Side-chain changes in a minibinder against ribosome-recycling factor

The target is bacterial ribosome-recycling factor.

Target sequence: MPERVRKEMVAHMERTLEVLRVSLAKIQTGRANPAMVEDVTVDYYGTPTPLKQLATIAAPDPDLLVVQPYDKTQMGAFEKAILAADLGLNPTSDGRVIRIKVPKLSEERREELIRIIKAKGEEAKVALRNVRREANDKLDRMKDDGEISEDDHHRAREKNDETIREYEKKVDALVEEKSKQLRVI

Starting binder: SNQEEFLEFMASLTPEELEELERLRREIRRFHEEGKEPEMRRVLEQLIRVYARYQARFRAAQARQ

Here is the predicted structure of the unmutated complex.
């Protein structure tokens, strides 16, 4: 019975970590990444189609995206679609490829994003502490109802404390990894 | 917006339908890298027909609401 409570707590902590991971992945680092444009919708002969289906997309330099349409007769449709997506990107074409210069983050914006990343990490730790509190409340009720001994209750709460410390370290690692990406110019 | 409606459309596809689109995408890319332009264009046309078919189905389902 205490093991069921711990397994449920761990599953919830894993979901908390995944929410953080997804949230951090959305933060653009000011470096060219094909993901920035791959889902842009192109009106391709009247059919809305994702850019990645119609072109190769590469980032040969940290500040440059290159889009090579499979059908070069539709180059204008691709440029129009990228502009219409309102991503702050200004595509240019030479008739073979579309080049997109990715603007560098200002120092001020980079510092702001680092603060946001750290705040998201702290929010995740608060969520982890709430998950542990819920699990510990369940253990307290089981002890009060006589379902577990005082010794089992104590050991289960100690395991919960060990587990959250491991998850908080995982949060710190995700935050640091993302912050390092922003410090690379 | 067209982008929001397109995202709803994509969310309506089954895992099998999404895999079909991804398979076609991989095939187009392979032919492109191999320089096989006629083959690449044929698969690209097939991909567009599949998208158009699924979008027509999606719009018909929305109209019934």
């Amino acid at each position: 019975m205490p093991e069921r409570v711990r397994k449920e707590m761990v599953a919830h902590m894993e979901r908390t970590l995944e929410v953080l991971r997804v949230s951090l992945a959305k933060i653009q680092t000011g470096r060219a990444n094909p993901a920035m444009v791959e889902d842009v919708t192109v009106d391709y002969y009247g059919t809305p189609t994702p850019l990645k289906q119609l072109a190769t997309i590469a980032a040969p330099d940290p500040d440059l995206l290159v889009v090579q349409p499979y059908d070069k007769t539709q180059m204008g449709a691709f440029e129009k679609a990228i502009l219409a997506a309102d991503l702050g990107l200004n595509p240019t074409s030479d008739g073979r490829v579309i080049r997109i210069k990715v603007p560098k983050l200002s120092e001020e914006r980079r510092e702001e994003l680092i603060r946001i990343i750290k705040a998201k990490g702290e929010e995740a730790k608060v969520a982890l502490r709430n998950v542990r509190r819920e699990a510990n409340d369940k253990l307290d009720r089981m002890k009060d109802d006589g379902e577990i001994s005082e010794d089992d209750h104590h050991r289960a709460r100690e395991k919960n404390d060990e587990t959250i410390r491991e998850y908080e370290k995982k949060v710190d690692a995700l935050v640091e990894e993302k912050s390092k990406q922003l410090r690379v110019i | 917006s067209n982008q929001e409606e397109f995202l709803e459309f994509m969310a309506s596809l089954t895992p099998e339908e999404l895999e079909e689109l991804e398979r076609l995408r991989r095939e187009i890319r392979r032919f492109h890298e191999e320089g096989k332009e006629p083959e690449m264009r044929r698969v690209l046309e097939q991909l567009i027909r599949v998208y158009a078919r699924y979008q027509a189905r999606f719009r018909a389902a929305q109209a019934r609401q």

All structures and effects described here come from computation, not from experiment.

The first mutant is His32→Phe + Gln55→Tyr. In the starting binder, which serves as the template, His32 rests on target Tyr70, and Gln55 lies against target Pro48 and hydrogen-bonds to its backbone. The variant is predicted to bind about as well, and the template stays. Phe32 spreads over target Thr56, Gln68 and Tyr70, and Tyr55 covers target Thr47 and Pro48. However, binder residues 25 and 55 lose their hydrogen bonds and binder Ile48 loses some packing, so gains and losses may cancel.

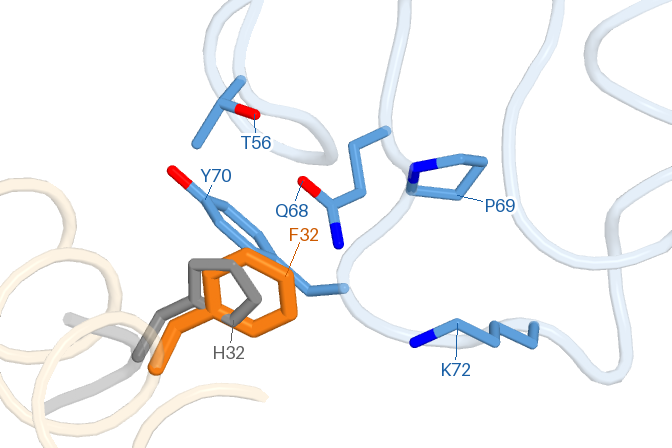
His32→Phe near target Thr56, Gln68 and Tyr70, with the old side chain gray, the new one orange and target residues blue. Only one of the repeated predictions is pictured each time, with dashes for its possible hydrogen bonds; the text counts only contacts that most of the models share.

Arg41→Glu + Ala52→Ser alters the binder's third helix, where Arg41 forms a salt bridge with target Asp71 and Ala52 grazes target Thr47. This mutant is expected to bind less tightly than the template. It cannot be placed reliably on the target, but repulsion between the new glutamate and the aspartate is a plausible contributor.

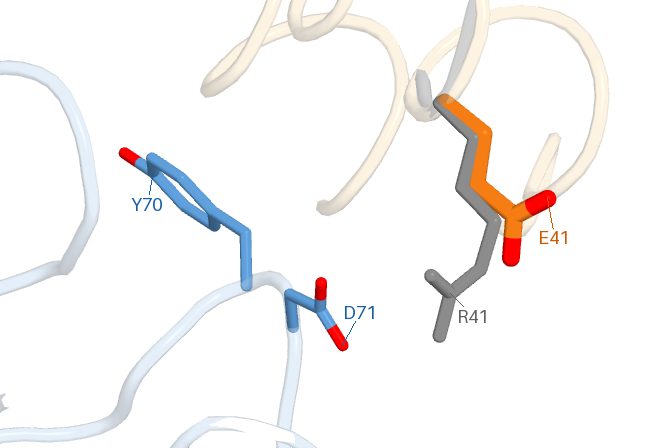
Arg41→Glu, overlaid on the template's pose, beside target Tyr70 and Asp71.

In Gln3→Leu + Arg29→Gln, the binder's Gln3 is hydrogen-bonded to the backbone of target Asp39, while Arg29 only brushes target Thr56 and Tyr70. The modelled interaction loses strength, and its geometry is uncertain. A leucine side chain cannot hydrogen-bond, which may account for part of the loss.

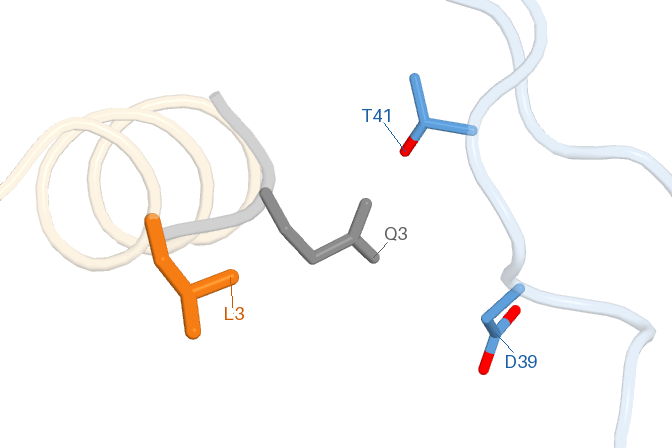
Gln3→Leu, overlaid on the template's pose, near target Asp39 and Thr41.

Phe6→Asp + Ile28→Gln replaces two hydrophobic binder residues. Phe6, on the first helix, covers target Thr41, Pro48 and Pro50, and Ile28, on the second, leans on target Tyr70. The variant is predicted to bind worse, with no dependable pose. Proline rings offer a nonpolar surface, and a carboxylate there would probably shed water without finding a partner.

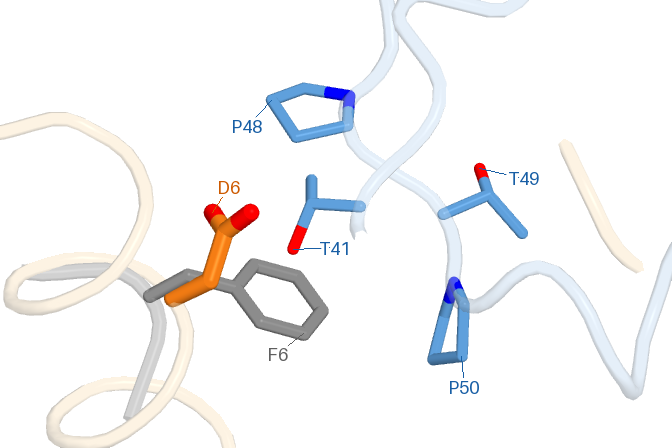
Phe6→Asp, overlaid on the template's pose, facing target Thr41, Pro48 and Pro50.

The mutant His32→Arg + Ile48→Ala changes the binder's histidine on target Tyr70 and an isoleucine that sits against target Tyr44, Thr47 and Thr49. Its computed binding is less tight than the template's, and no clear arrangement emerges. Alanine may leave the isoleucine's patch underfilled, and flexible arginine may be a poor substitute for a ring.

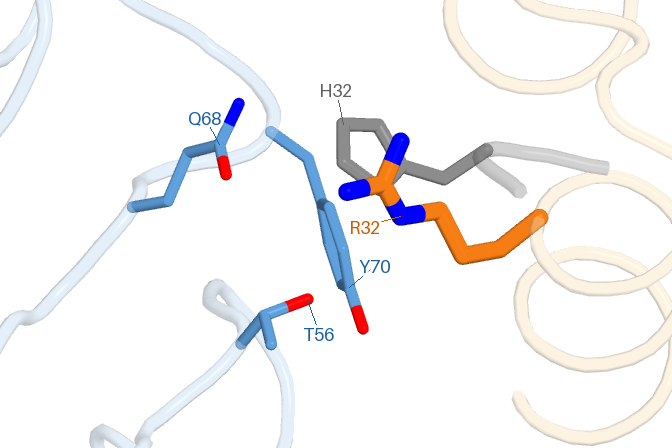
His32→Arg beside target Thr56, Gln68 and Tyr70.

Phe6→Leu + Arg29→His returns to the binder's ring on target Thr41, Pro48 and Pro50, and to the arginine at the fringe of target Thr56 and Tyr70. The predicted interaction keeps about the same strength, and the starting binder remains the template. Leu6 reaches only target Pro50, binder Arg25 lets go of target Lys52, and binder Leu47 leaves target Gln53. A new hydrogen bond from His29 to target Tyr70 perhaps compensates.

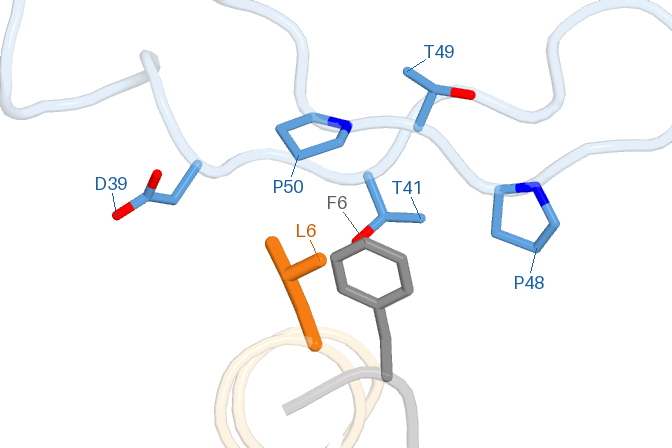
Phe6→Leu near target Thr41, Pro48 and Pro50.

His32→Phe + Ile48→Val again involves the binder's contacts with target Tyr70 and with the strand residues Tyr44, Thr47 and Thr49, respectively. The variant is predicted to bind better and becomes the template. Phe32 lies on target Gln68 as well as Tyr70, while Val48 holds target Tyr44 and Thr47 and gives up Thr49. The broader nonpolar ring may help, but it brought no net gain alongside Tyr55, so the credit belongs to the pair.

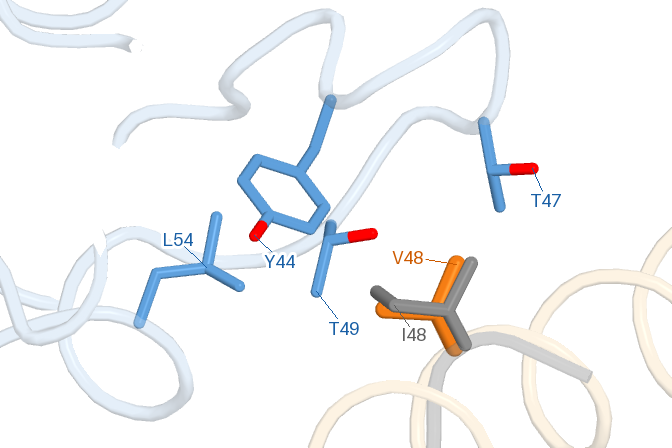
Ile48→Val among target Tyr44, Thr47, Thr49 and Leu54.

Phe32→Ala + Arg41→Leu takes away the binder's ring on target Gln68 and Tyr70 and its salt bridge to target Asp71. The mutant is expected to bind far less tightly than the template and has no trustworthy pose. Removing packing and charge pairing together probably leaves this end of the interface poorly held.

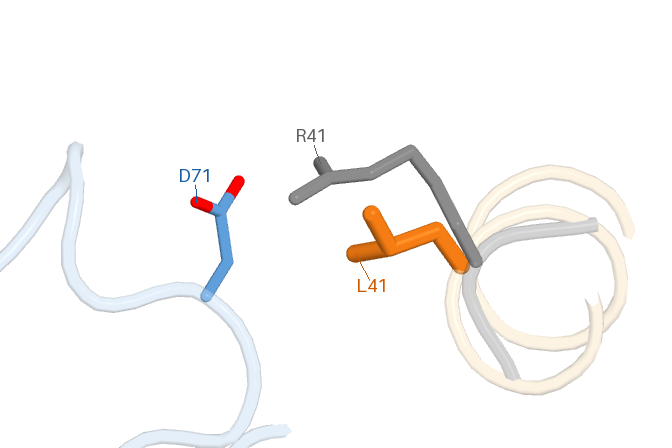
Arg41→Leu, overlaid on the template's pose, opposite target Asp71.

In Arg26→Val + Gln55→Ile, binder Arg26 has no lasting contact with the target, and Gln55 hydrogen-bonds to the backbone of target Pro48. The modelled interaction gains strength, and both changes are carried forward. Ile55 packs against that proline and Val26 stays clear of the target, while binder Arg25 loses its bond to the backbone of target Lys52. Compact nonpolar packing may be worth more here than a hydrogen bond for which water competes, although an indirect effect of Val26 is possible.

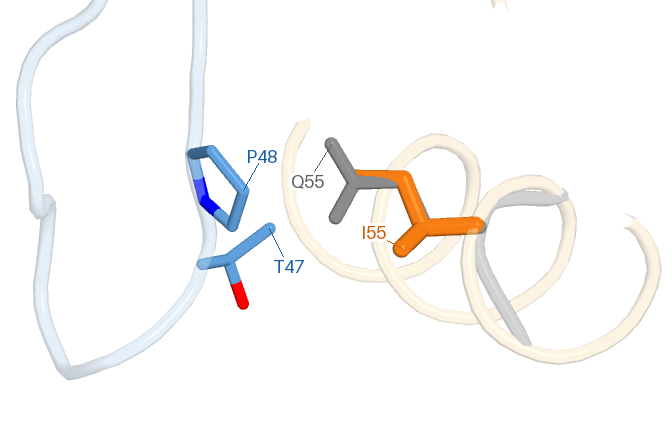
Gln55→Ile near target Thr47 and Pro48, with the old binder overlaid on the new pose.

Phe32→Trp + Tyr51→Thr changes two of the binder's aromatic residues. Phe32 now spans target Thr56, Gln68 and Tyr70, and Tyr51 lies across target Thr49, Pro50 and Gln53, hydrogen-bonding to the last. The variant is predicted to bind far worse, and its placement is unresolved. Threonine is probably too short to cover the tyrosine's surface, and tryptophan may crowd its site.

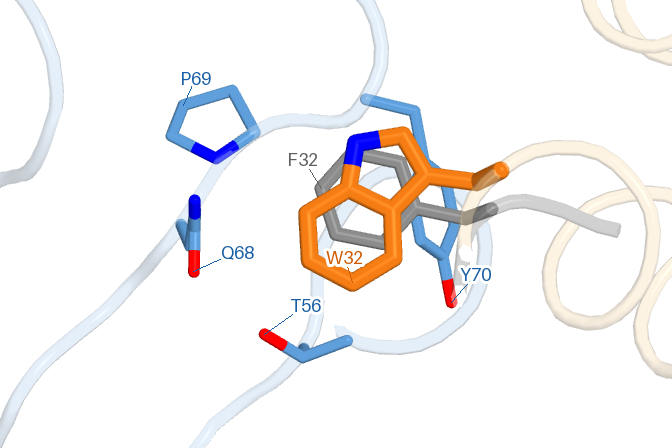
Phe32→Trp beside target Thr56, Gln68, Pro69 and Tyr70.

Ile28→Thr + Leu47→Ala shortens the binder side chains that touch target Tyr70 and Gln53, respectively. The mutant is computed to bind far more tightly and becomes the template. Thr28 keeps the tyrosine contact and adds a hydrogen bond to target Gln53, which Ala47 still touches. Target Gln53 also gains a bond to the backbone of binder Arg25 and packing from binder Leu44, and binder Gln3 gains a bond to the backbone of target Thr41. The smaller side chains seem to let the target's glutamine settle between the helices and find polar partners. That apparently outweighs the loss of the binder's Arg41 salt bridge and Tyr51 hydrogen bond.

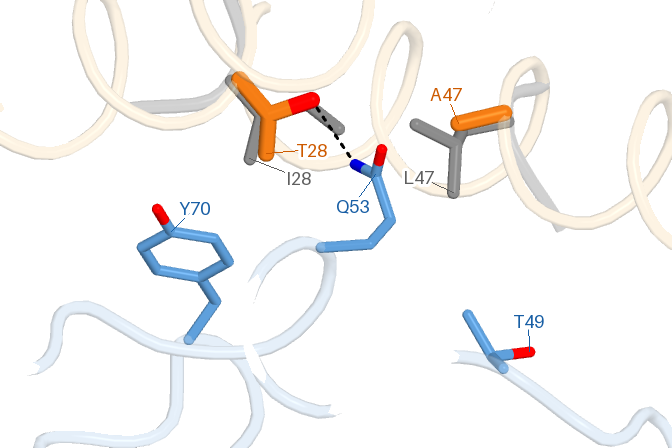
Ile28→Thr + Leu47→Ala near target Thr49, Gln53 and Tyr70.

In Leu44→Met + Glu45→His, binder Leu44 contacts target Gln53 and Tyr70, whereas Glu45 has no steady partner on the target. The predicted interaction holds roughly its strength, and neither change is kept. Met44 trades target Gln53 for Tyr44 and Leu54 while retaining Tyr70, and His45 both packs against and hydrogen-bonds to target Tyr44. Binder Gln3 loses its bonds to target Thr41, which may offset these additions.

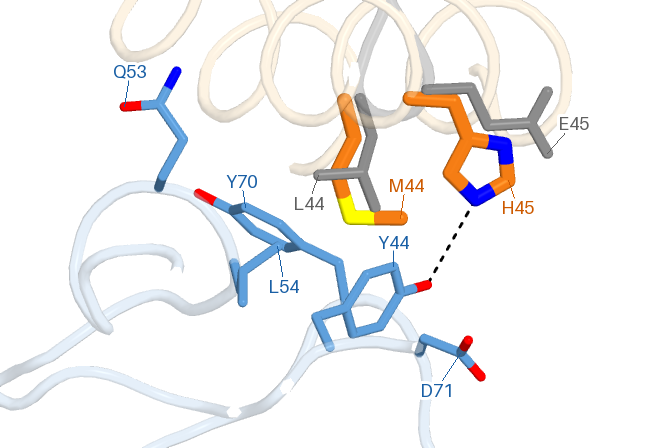
Leu44→Met + Glu45→His among target Tyr44, Gln53, Leu54 and Tyr70.

Glu8→Ala + Arg29→Glu changes a binder glutamate that lies away from the target and an arginine that rests on target Thr56. The variant is predicted to bind about as well, leaving the template unchanged. Ala8 stays out of contact and Glu29 only skims target Thr56 and Tyr70. Tolerance of a charge reversal suggests that binder position 29 is peripheral.

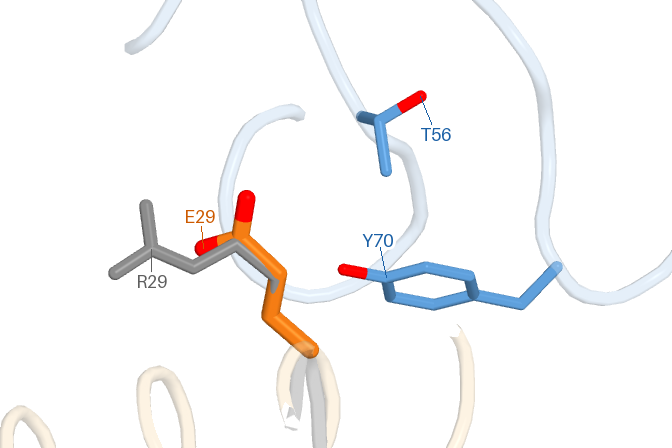
Arg29→Glu near target Thr56 and Tyr70, with the old binder overlaid on the new pose.

Phe31→Leu + Glu45→His concerns two binder residues without persistent target contacts. The mutant is expected to bind about as tightly as the template and is not adopted. Leu31 remains off the interface and His45 merely brushes target Tyr44, so the histidine's earlier hydrogen bond appears to depend on its surroundings.

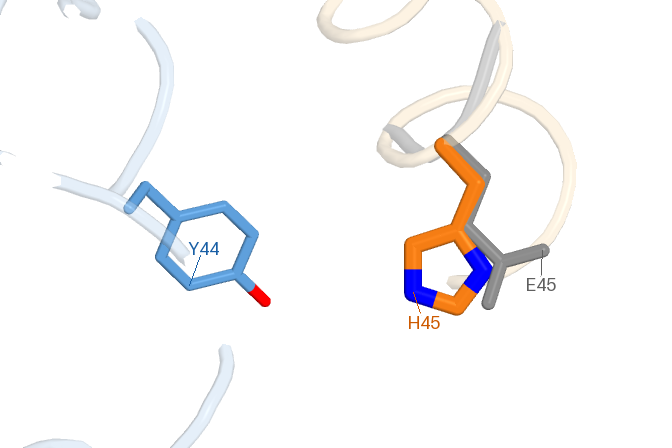
Glu45→His next to target Tyr44.

In Phe6→Tyr + Ala47→His, binder Phe6 covers target Thr41, Pro48 and Pro50, and Ala47 adjoins target Gln53. The modelled interaction loses much of its strength and has no well-defined pose. Histidine probably intrudes on the space the glutamine occupies, though the added hydroxyl at binder position 6 could also be costly.

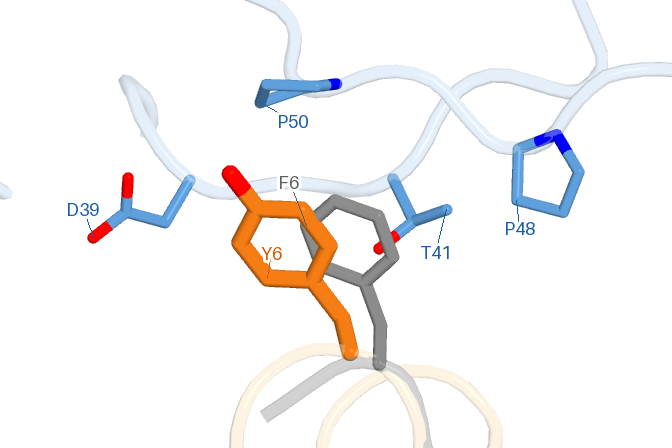
Phe6→Tyr, overlaid on the template's pose, near target Asp39, Thr41, Pro48 and Pro50.

Arg25→Val + Ala47→Leu alters both sides of target Gln53. Binder Arg25 lies along target Lys52 and Gln53 and bonds to the glutamine through its own backbone, and Ala47 touches the same glutamine. The variant is predicted to bind far worse. Val25 retains only packing with target Gln53, and Leu47 scarcely meets that residue. Binder Gln3 loses its bonds to target Asp39 and Thr41, although binder Arg29 gains one to target Tyr70. Renewed bulk at position 47 may unseat the binder, but the lost arginine could matter as much.

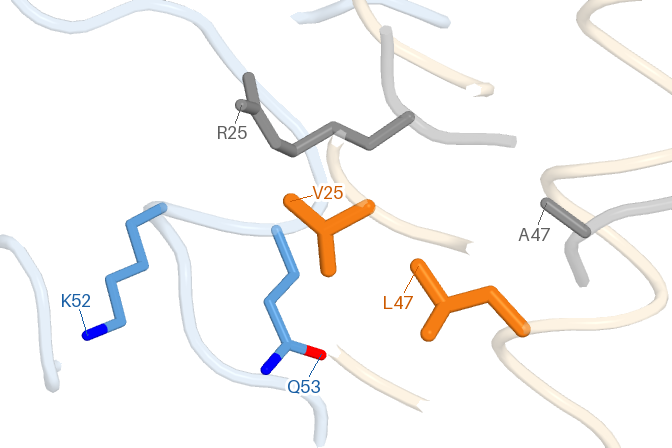
Arg25→Val + Ala47→Leu beside target Lys52 and Gln53.

In Gln3→Pro + Arg41→Gln, binder Gln3 hydrogen-bonds to the backbones of target Asp39 and Thr41 and to the threonine's side chain, while Arg41 no longer has a steady target contact. The mutant is computed to bind far less tightly, with no reliable pose. Proline cannot replace the glutamine's bonds and is the likelier cause, although every mutant that replaces Arg41 also fares worse.

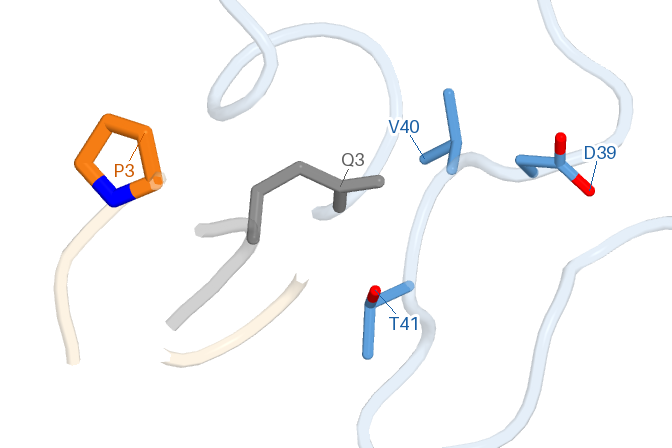
Gln3→Pro, overlaid on the template's pose, near target Asp39, Val40 and Thr41.

The best design carries Arg26→Val + Ile28→Thr + His32→Phe + Leu47→Ala + Ile48→Val + Gln55→Ile. It is predicted, with a confidently modelled interface, to bind far better than the starting binder.

Final binder: SNQEEFLEFMASLTPEELEELERLRVETRRFFEEGKEPEMRRVLEQAVRVYARYIARFRAAQARQ

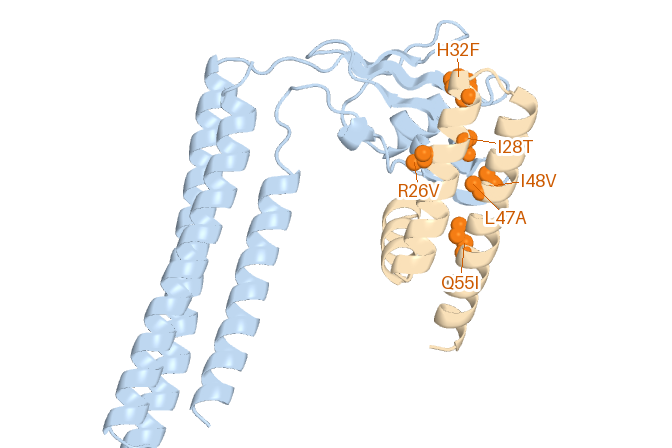
The final complex, with the target pale blue, the binder pale orange and the side chains that differ from the start as orange spheres.

The predictions favor a binder that makes room for target Gln53 and gives it hydrogen-bonding partners. Small Ala47 and polar Thr28 do this together, supported by the binder's Arg25 and Leu44. Around that centre, the target's rings favor nonpolar cover of moderate size. Binder Phe32, Thr28, Met40 and Leu44 surround target Tyr70, binder Val48 meets target Tyr44 and Thr47, and binder Phe6, Tyr51 and Ile55 cover the stretch from target Pro48 to Pro50. At the edge, binder Gln3 supplies an amide for target Asp39 and Thr41.

The predictions disfavor bulk at binder position 47 once Thr28 is present, a charge at 6, very small residues at 32, 48 or 51, arginine or tryptophan at 32, and loss of Gln3 or Arg25. Arg41 is safest retained, although its salt bridge appears dispensable, while binder positions 8, 29, 31 and 45 look tolerant. Because the changes all come in pairs, each of these single-position preferences remains an inference.